# Side-chain changes in a minibinder for a HIRAN domain-containing protein

The target is a HIRAN domain-containing protein from Cellulomonas.

Target sequence: MSLFRRRPRVHVPFDEGCHAAEAPALQRGIVQALGHDARAGRLVPAELEVVRGREGRLALVWRQAFVGFVPADRVDELRGRLDALDRRAVALVPGAVLPMPDPAATDAPWRVWIGPVPDAIPPVPEGLDTLAVPERTILGVPVSKLRAPG

Starting binder: MSEKLIKKAFEYLKGKTPRPVLFYDEEDKQVVFIRMDGFYATGMDERGVELILRFFEGPDVKIVKLKVKQ

Structure prediction before any mutation:
Amino acid sequence: MSLFRRRPRVHVPFDEGCHAAEAPALQRGIVQALGHDARAGRLVPAELEVVRGREGRLALVWRQAFVGFVPADRVDELRGRLDALDRRAVALVPGAVLPMPDPAATDAPWRVWIGPVPDAIPPVPEGLDTLAVPERTILGVPVSKLRAPG
Amino acid sequence: MSEKLIKKAFEYLKGKTPRPVLFYDEEDKQVVFIRMDGFYATGMDERGVELILRFFEGPDVKIVKLKVKQ
């Protein structure tokens, strides 16, 4: 008899939170996942699914979108907890999607936080993203908008 | 959108293993979708795909590049 297997959903602690890596490369997916919430300009709580990749790397999925990666220095901590789970389990960590303080100054206005949201979210660490940082705009306005005055 | 590519992707999936499969529109340089174990994901442009292929290609993710003929 072929039995449909339900995957247990298991919440995994992540005591000290941190910014997810690589959100700048995943903006289309983050905005898709936010949907109407993208208008609000507010932190949106997100239950993040942890997915394994090559070389022990861990990606984060929310609402059918890849939204970030666990930073390299936190991977071993979280992977150890995942290894203790049933291999069929869907591992979930608490988190949030949040706007950058000056969204008009960047092509990547959204970030993802992994773990409990603190009272004050620290700035994004330098060197967190391994892909190129989006090119800065002039005076907070994309050059294309400056070229389109009527 | 890529309705023809979505149909091709589902035809590919018939009878295939449950391993993750990423369907990529090479012409528009974006993901049609990725089928994971127990879910689908989309919403990636070329930079997102490059990142995912760098981290998941090989034994973890099968990549299928699709084209619309004509």
């Amino acid at each position: 008899m072929s039995l449909f297997r339900r995957r247990p959903r298991v919440h995994v602690p992540f005591d000290e939170g941190c910014h997810a890596a690589e959100a700048p490369a995943l903006q289309r997916g983050i905005v898709q996942a936010l949907g109407h919430d993208a208008r609000a300009g507010r932190l949106v709580p997100a239950e993040l699914e942890v997915v394994r990749g090559r070389e022990g790397r861990l990606a984060l999925v929310w609402r059918q979108a890849f939204v970030g990666f666990v930073p390299a220095d936190r991977v071993d901590e979280l992977r150890g907890r995942l290894d203790a789970l049933d291999r069929r389990a869907v591992a979930l960590v608490p988190g949030a999607v949040l706007p950058m303080p000056d969204p008009a100054a960047t092509d990547a206005p959204w970030r993802v936080w992994i773990g409990p949201v603190p009272d004050a979210i620290p700035p994004v660490p330098e060197g967190l993203d391994t892909l190129a940082v989006p090119e800065r705009t002039i005076l907070g306005v994309p050059v294309s908008k400056l070229r389109a005055p009527g | 959108m890529s309705e023809k590519l979505i149909k091709k992707a589902f035809e590919y999936l018939k009878g295939k293993t449950p391993r993750p499969v990423l369907f990529y529109d090479e012409e528009d340089k974006q993901v049609v979708f990725i089928r994971m174990d127990g879910f689908y994901a989309t919403g990636m442009d070329e930079r997102g795909v490059e990142l995912i292929l760098r981290f998941f290609e090989g034994p973890d993710v099968k990549i299928v590049k699709l084209k619309v003929k004509q």

Every structure and effect on binding described here is a computed estimate, presumably reasonable but not measured.

## Step 1: Asparagine in place of Phe39

In the starting binder, the first parent, Phe39 of the third strand rests on target Val51 and Val61. With asparagine, the modelled interface deteriorates. No reliable pose emerges, perhaps because this parent depends on the ring to cover the valines.

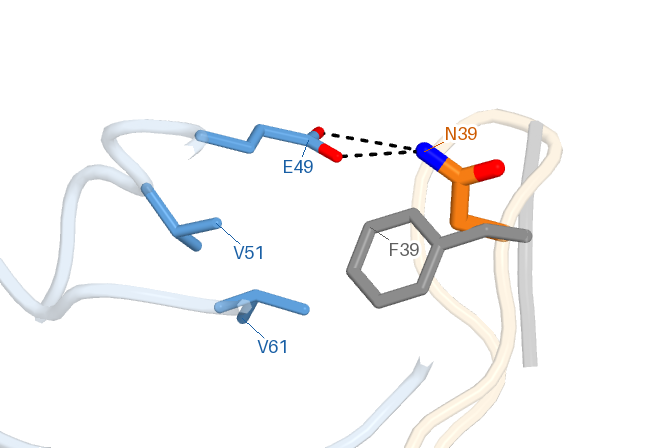
Asparagine (orange) in place of Phe39 (gray), with target Glu49, Val51 and Val61 in blue. Each close-up shows one of several predicted models, with close polar atoms joined by dashes; the text follows the consensus of the predictions, so the two can differ.

## Step 2: Methionine in place of Pro59

The binder's Pro59 lies in a loop and has no consistent target contact. Methionine leaves predicted binding about the same, and the parent stays. The new side chain reaches target Arg54, and binder Phe55 gains contact with target Leu58, but these additions apparently contribute little.

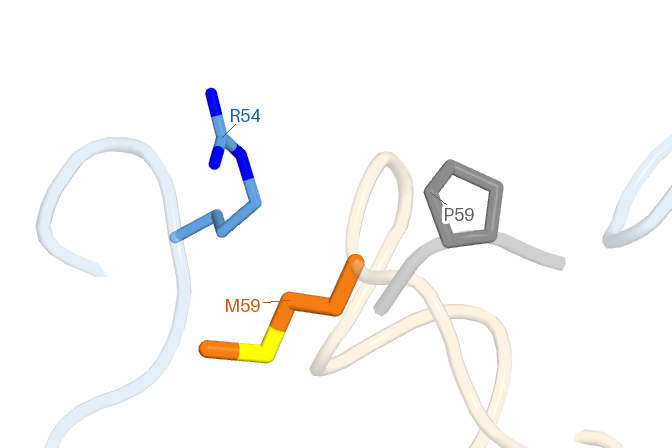
Methionine in place of Pro59 beside target Arg54, with the parent overlaid on the new pose.

## Step 3: Glutamate in place of Phe56

Phe56, on the binder's second helix, nestles among target Val51, Arg52, Gly53, Ala59, Phe66 and Phe69. Glutamate is predicted to weaken binding greatly. The variant cannot be placed with confidence, probably because a charge is costly to bury in this largely nonpolar patch.

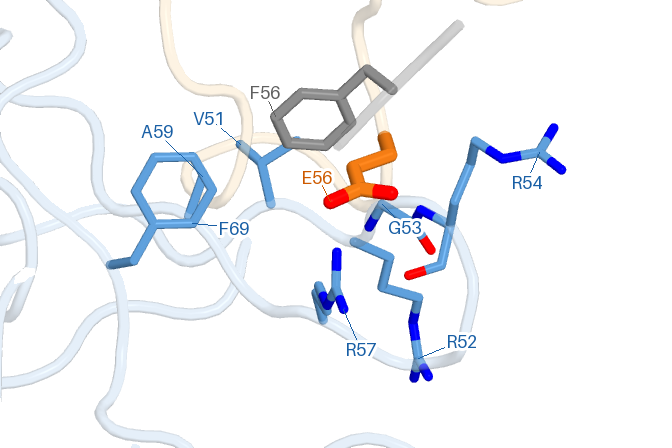
Glutamate in place of Phe56, overlaid on the parent's pose near target Val51, Ala59 and Phe69.

## Step 4: Serine in place of Phe56

Serine puts a small polar group where the same ring meets target Val51, Phe66 and Phe69. The modelled interface deteriorates sharply, and the pose becomes uncertain. Since serine is neutral, loss of nonpolar bulk seems sufficient to do the damage.

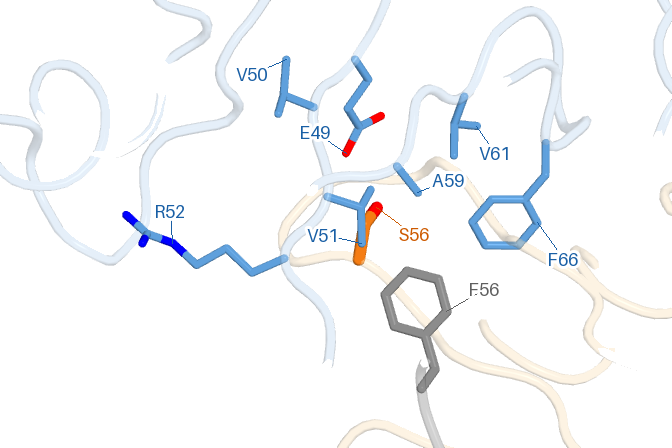
Serine in place of Phe56, overlaid on the parent's pose near target Val51, Ala59 and Phe66.

## Step 5: Tryptophan in place of Leu51

Leu51, also on the binder's second helix, touches target Glu22, Leu26, Phe69 and Leu131. Predicted binding is much weaker with tryptophan. No dependable pose results; the double ring may be too large for a space that accommodates leucine.

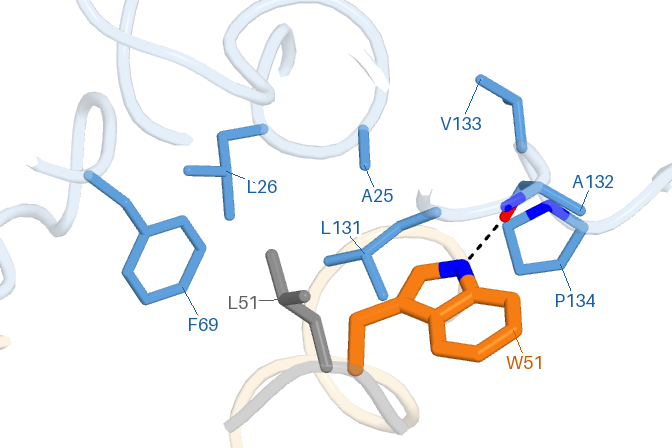
Tryptophan in place of Leu51, with target Leu26, Phe69 and Leu131.

## Step 6: Aspartate in place of Phe56

This change brings a short acid to the position that contacts target Val51, Ala59 and their aromatic neighbours. The modelled interface deteriorates severely, leaving no clear placement. Like glutamate, aspartate presumably favors water over this patch.

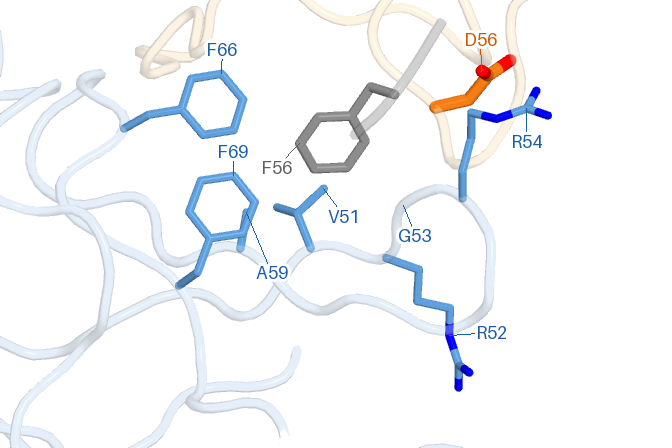
Aspartate in place of Phe56, overlaid on the parent's pose near target Val51, Phe66 and Phe69.

## Step 7: Lysine in place of Tyr40

Tyr40, on the binder's third strand, only grazes target Gln64. Lysine is predicted to weaken binding, and the pose is unresolved. So faint a contact hardly explains the loss, though tyrosine may support the binder's own sheet.

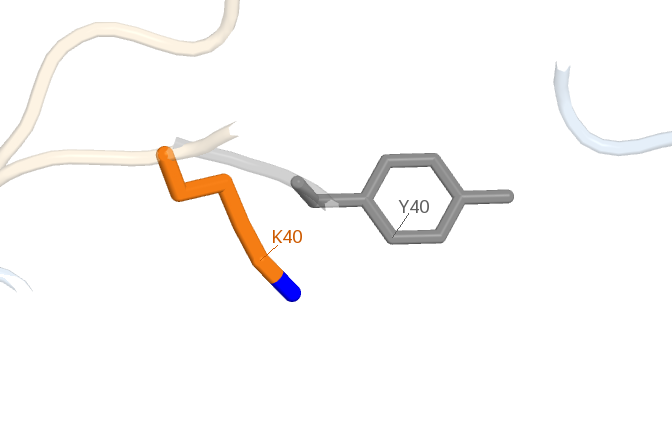
Lysine in place of Tyr40, with no target residue near enough to draw.

## Step 8: Phenylalanine in place of Arg54

On the second helix, binder Arg54 hydrogen-bonds to target Thr130 but sits near the like charge of target Arg57. With phenylalanine, the modelled interface deteriorates greatly. The binder has no assured position, suggesting that losing a flexible, polar side chain outweighs any relief from repulsion.

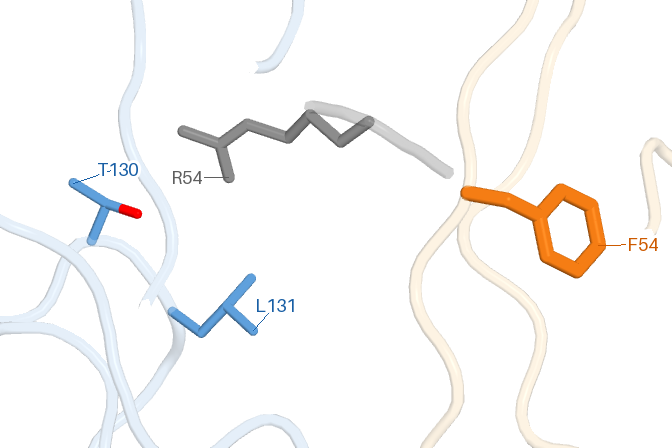
Phenylalanine in place of binder Arg54, overlaid on the parent's pose near target Thr130 and Leu131.

## Step 9: Glutamine in place of Asp45

Asp45, in the loop before the binder's second helix, lightly brushes target Ala25 and Arg28. Glutamine weakens predicted binding and yields no trustworthy pose. A short acid may better suit the start of this target helix, where backbone amides can donate hydrogen bonds.

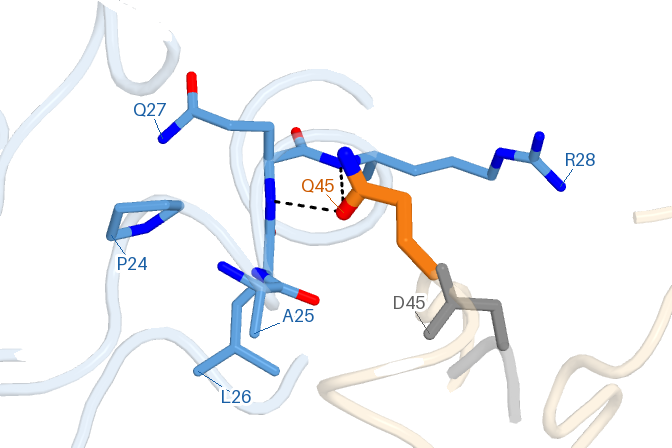
Glutamine in place of Asp45, with target Pro24 through Arg28.

## Step 10: Glutamine in place of Phe56

Here a neutral amide replaces the ring lying against target Val51, Phe66 and Phe69. The change is predicted to weaken binding substantially, and the placement is doubtful. All four polar replacements fare alike, which points to a need for hydrophobic packing.

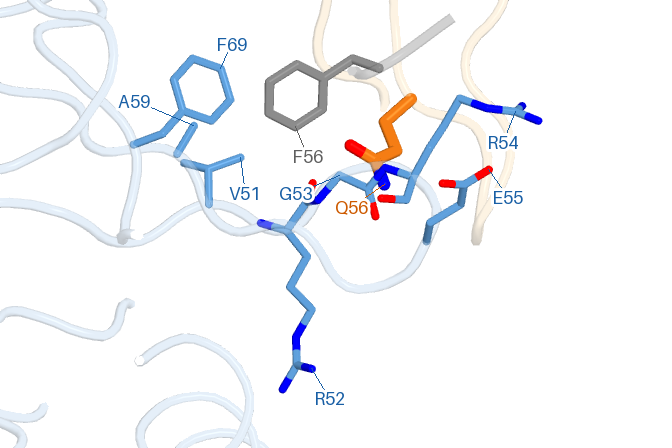
Glutamine in place of Phe56, overlaid on the parent's pose near target Val51, Ala59 and Phe69.

## Step 11: Proline in place of Glu46

Glu46 begins the binder's second helix and makes no lasting target contact. With proline, the modelled interface improves greatly, and this variant becomes the parent.

Proline has no regular partner either, but the pose shifts. Binder Phe33 now meets target Phe66, and binder Arg35 forms a salt bridge with target Glu49 while nearing the like charge of target Arg7. Binder Gln30 and Gly43 lose their hydrogen bonds to target Arg28 and Gly29, respectively, and binder Leu51 leaves target Leu26. Proline is well tolerated at the start of a helix and may act by restraining the backbone there.

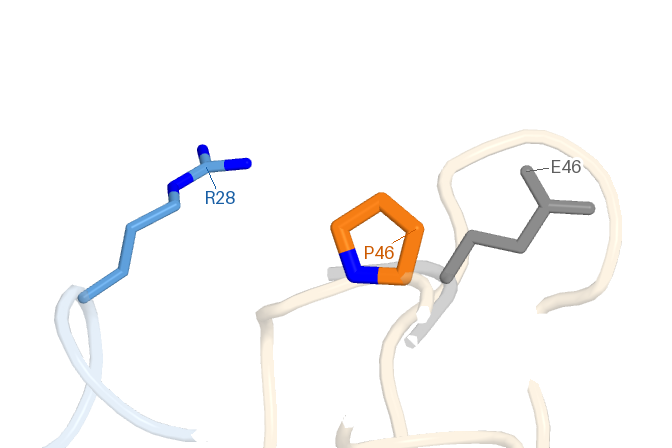
Proline in place of Glu46, with target Arg28.

## Step 12: Proline in place of Thr17

Thr17 occupies a binder loop without a persistent target partner. Proline is predicted to weaken binding sharply, and no credible pose remains. The contacts offer no explanation; this loop may need a backbone shape that proline forbids.

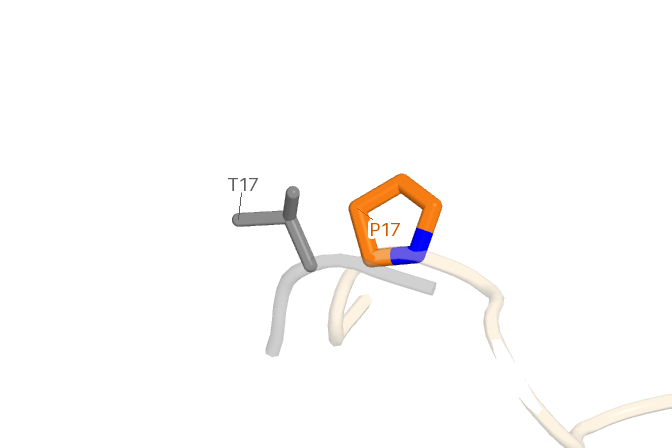
Proline in place of Thr17, with no target residue near enough to draw.

## Step 13: Serine in place of Phe39

In the current parent, Phe39 lies against target Glu49, Val51 and Val61. Serine improves the modelled interface markedly and is carried forward. It merely skims target Arg7, so the benefit probably comes from removing bulk. In the shifted pose, binder Phe33 and Arg35 engage this region, and the ring may crowd them. Asparagine was tried before that shift, so the opposite outcomes could reflect the parent, the side chain or both.

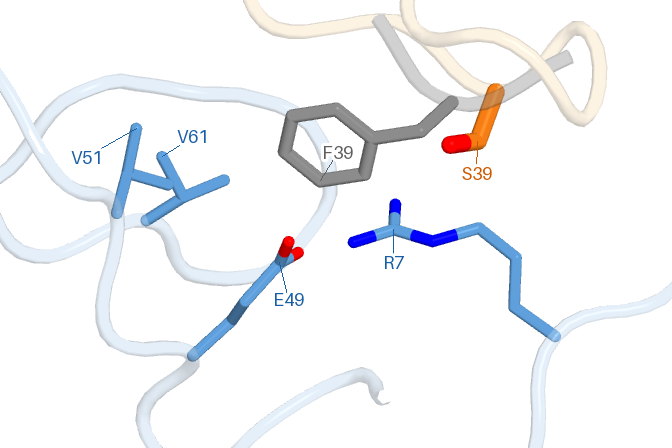
Serine in place of Phe39, with target Arg7, Glu49, Val51 and Val61.

## Step 14: Glutamate in place of Met36

Met36, in the loop between the binder's second and third strands, makes only glancing contact with target Phe4 and Arg5. Glutamate is predicted to strengthen binding and joins the parent. It forms a salt bridge with target Arg88, lies along target Arg7 and shares a backbone hydrogen bond with target Arg5. Its negative charge likely helps settle the loop among these arginines.

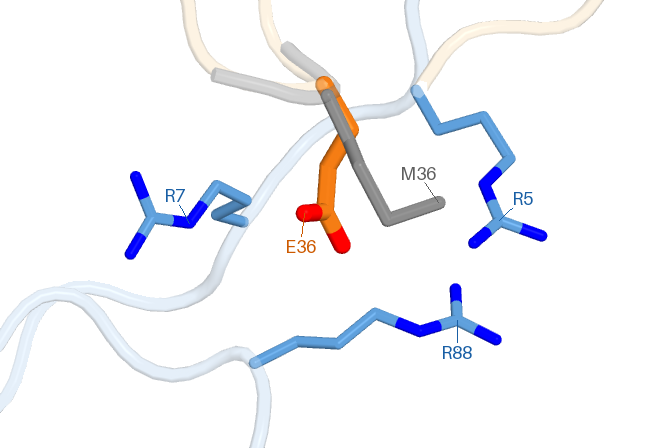
Glutamate in place of Met36, with target Arg5, Arg7 and Arg88.

## Step 15: Glutamate in place of Asp37

Next in that binder loop, Asp37 rests against target Arg6 and Arg7, forming a salt bridge with the latter. The modelled interface deteriorates with glutamate, so aspartate stays.

The longer acid holds no consistent contact. Binder Phe10 and Pro18 lose target Phe4, and binder Glu36 loses its backbone bond to target Arg5. A new hydrogen bond from binder Tyr40 to target Gln64 and contact between binder Phe56 and target Gly53 do not compensate. Since charge is unchanged, reach appears to matter.

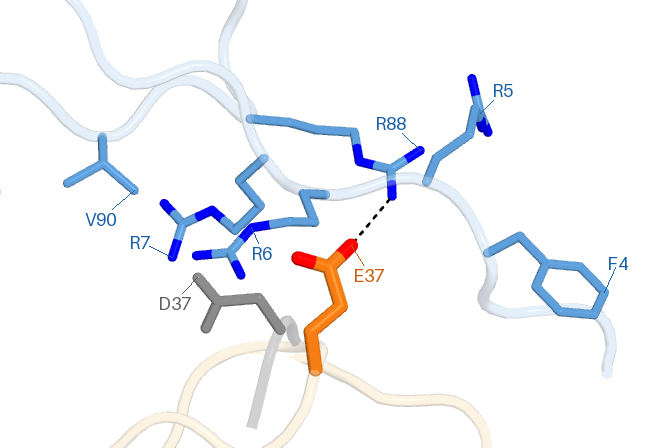
Glutamate in place of Asp37, with target Phe4, Arg5, Arg6 and Arg7.

## Step 16: Glutamine in place of Glu36

The binder's Glu36 engages target Arg5, Arg7 and Arg88, and glutamine offers nearly the same shape without the charge. Predicted binding weakens, and the parent is retained. Glutamine finds no stable partner, binder Phe10 and Pro18 part from target Phe4, and binder Asp37 leaves target Arg6. This suggests that the charge helps hold the target's whole N-terminal segment.

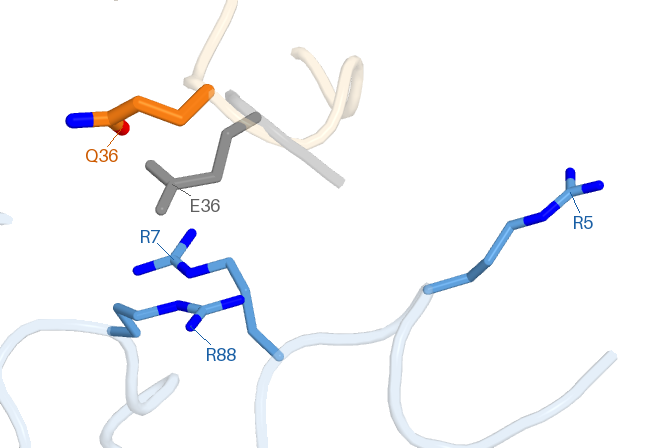
Glutamine in place of Glu36, with target Arg5, Arg7 and Arg88.

## Step 17: Proline in place of Phe33

Phe33, on the binder's second strand, presses against target Val51 and Phe66. With proline, the modelled interface deteriorates badly, and the change is dropped. The pose is indeterminate; proline removes the aromatic ring and a backbone hydrogen-bond donor, probably disturbing both packing and strand.

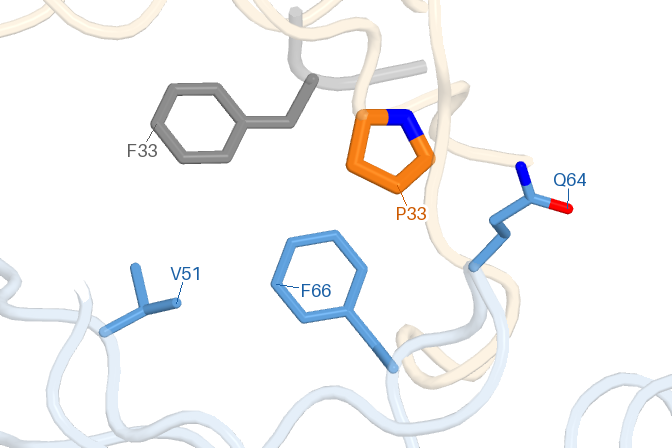
Proline in place of Phe33, overlaid on the parent's pose near target Val51, Gln64 and Phe66.

## The resulting design

The best variant carries glutamate in place of Met36, serine in place of Phe39 and proline in place of Glu46. It is predicted to bind far more strongly than the start, through a confidently modelled interface.

Final binder: MSEKLIKKAFEYLKGKTPRPVLFYDEEDKQVVFIREDGSYATGMDPRGVELILRFFEGPDVKIVKLKVKQ

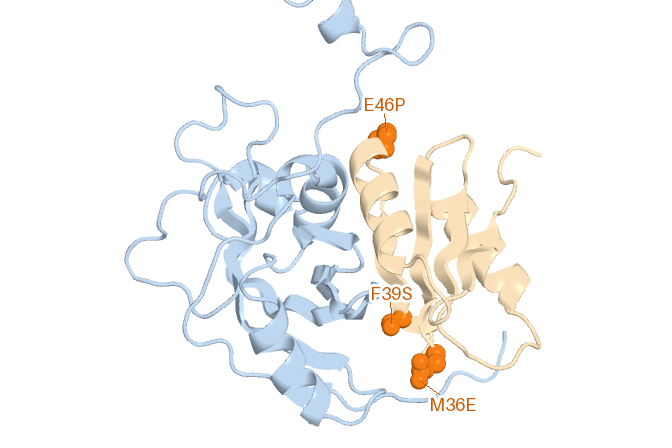
The final complex, with the target pale blue, the binder pale orange and the changed side chains as orange spheres.

## What the predictions favor

The predictions favor hydrophobic cover for the target surface around Val51, Phe66 and Phe69, supplied by binder Phe33, Leu51, Phe55 and Phe56, with Ala41 and Ile52 alongside. Binder Thr42 pairs with the backbone of target Gln64 and Phe66, while binder Asp45 hydrogen-bonds to the backbone of target Gln27 through Gly29. Positions 41, 42, 52 and 55 were not varied, so their roles rest on modelled contacts alone.

The target's arginine-rich N-terminal segment and Arg88 favor acids on the binder, glutamate at 36 and the shorter aspartate at 37, while binder Phe10 and Pro18 cover target Phe4. Proline is favored at binder position 46 and, in its presence, a small serine at 39.

The binder changes to avoid, on these predictions, are polar residues at 56, tryptophan at 51, phenylalanine at 54, lysine at 40, glutamine at 36 or 45, a longer acid at 37, and proline at 17 or 33.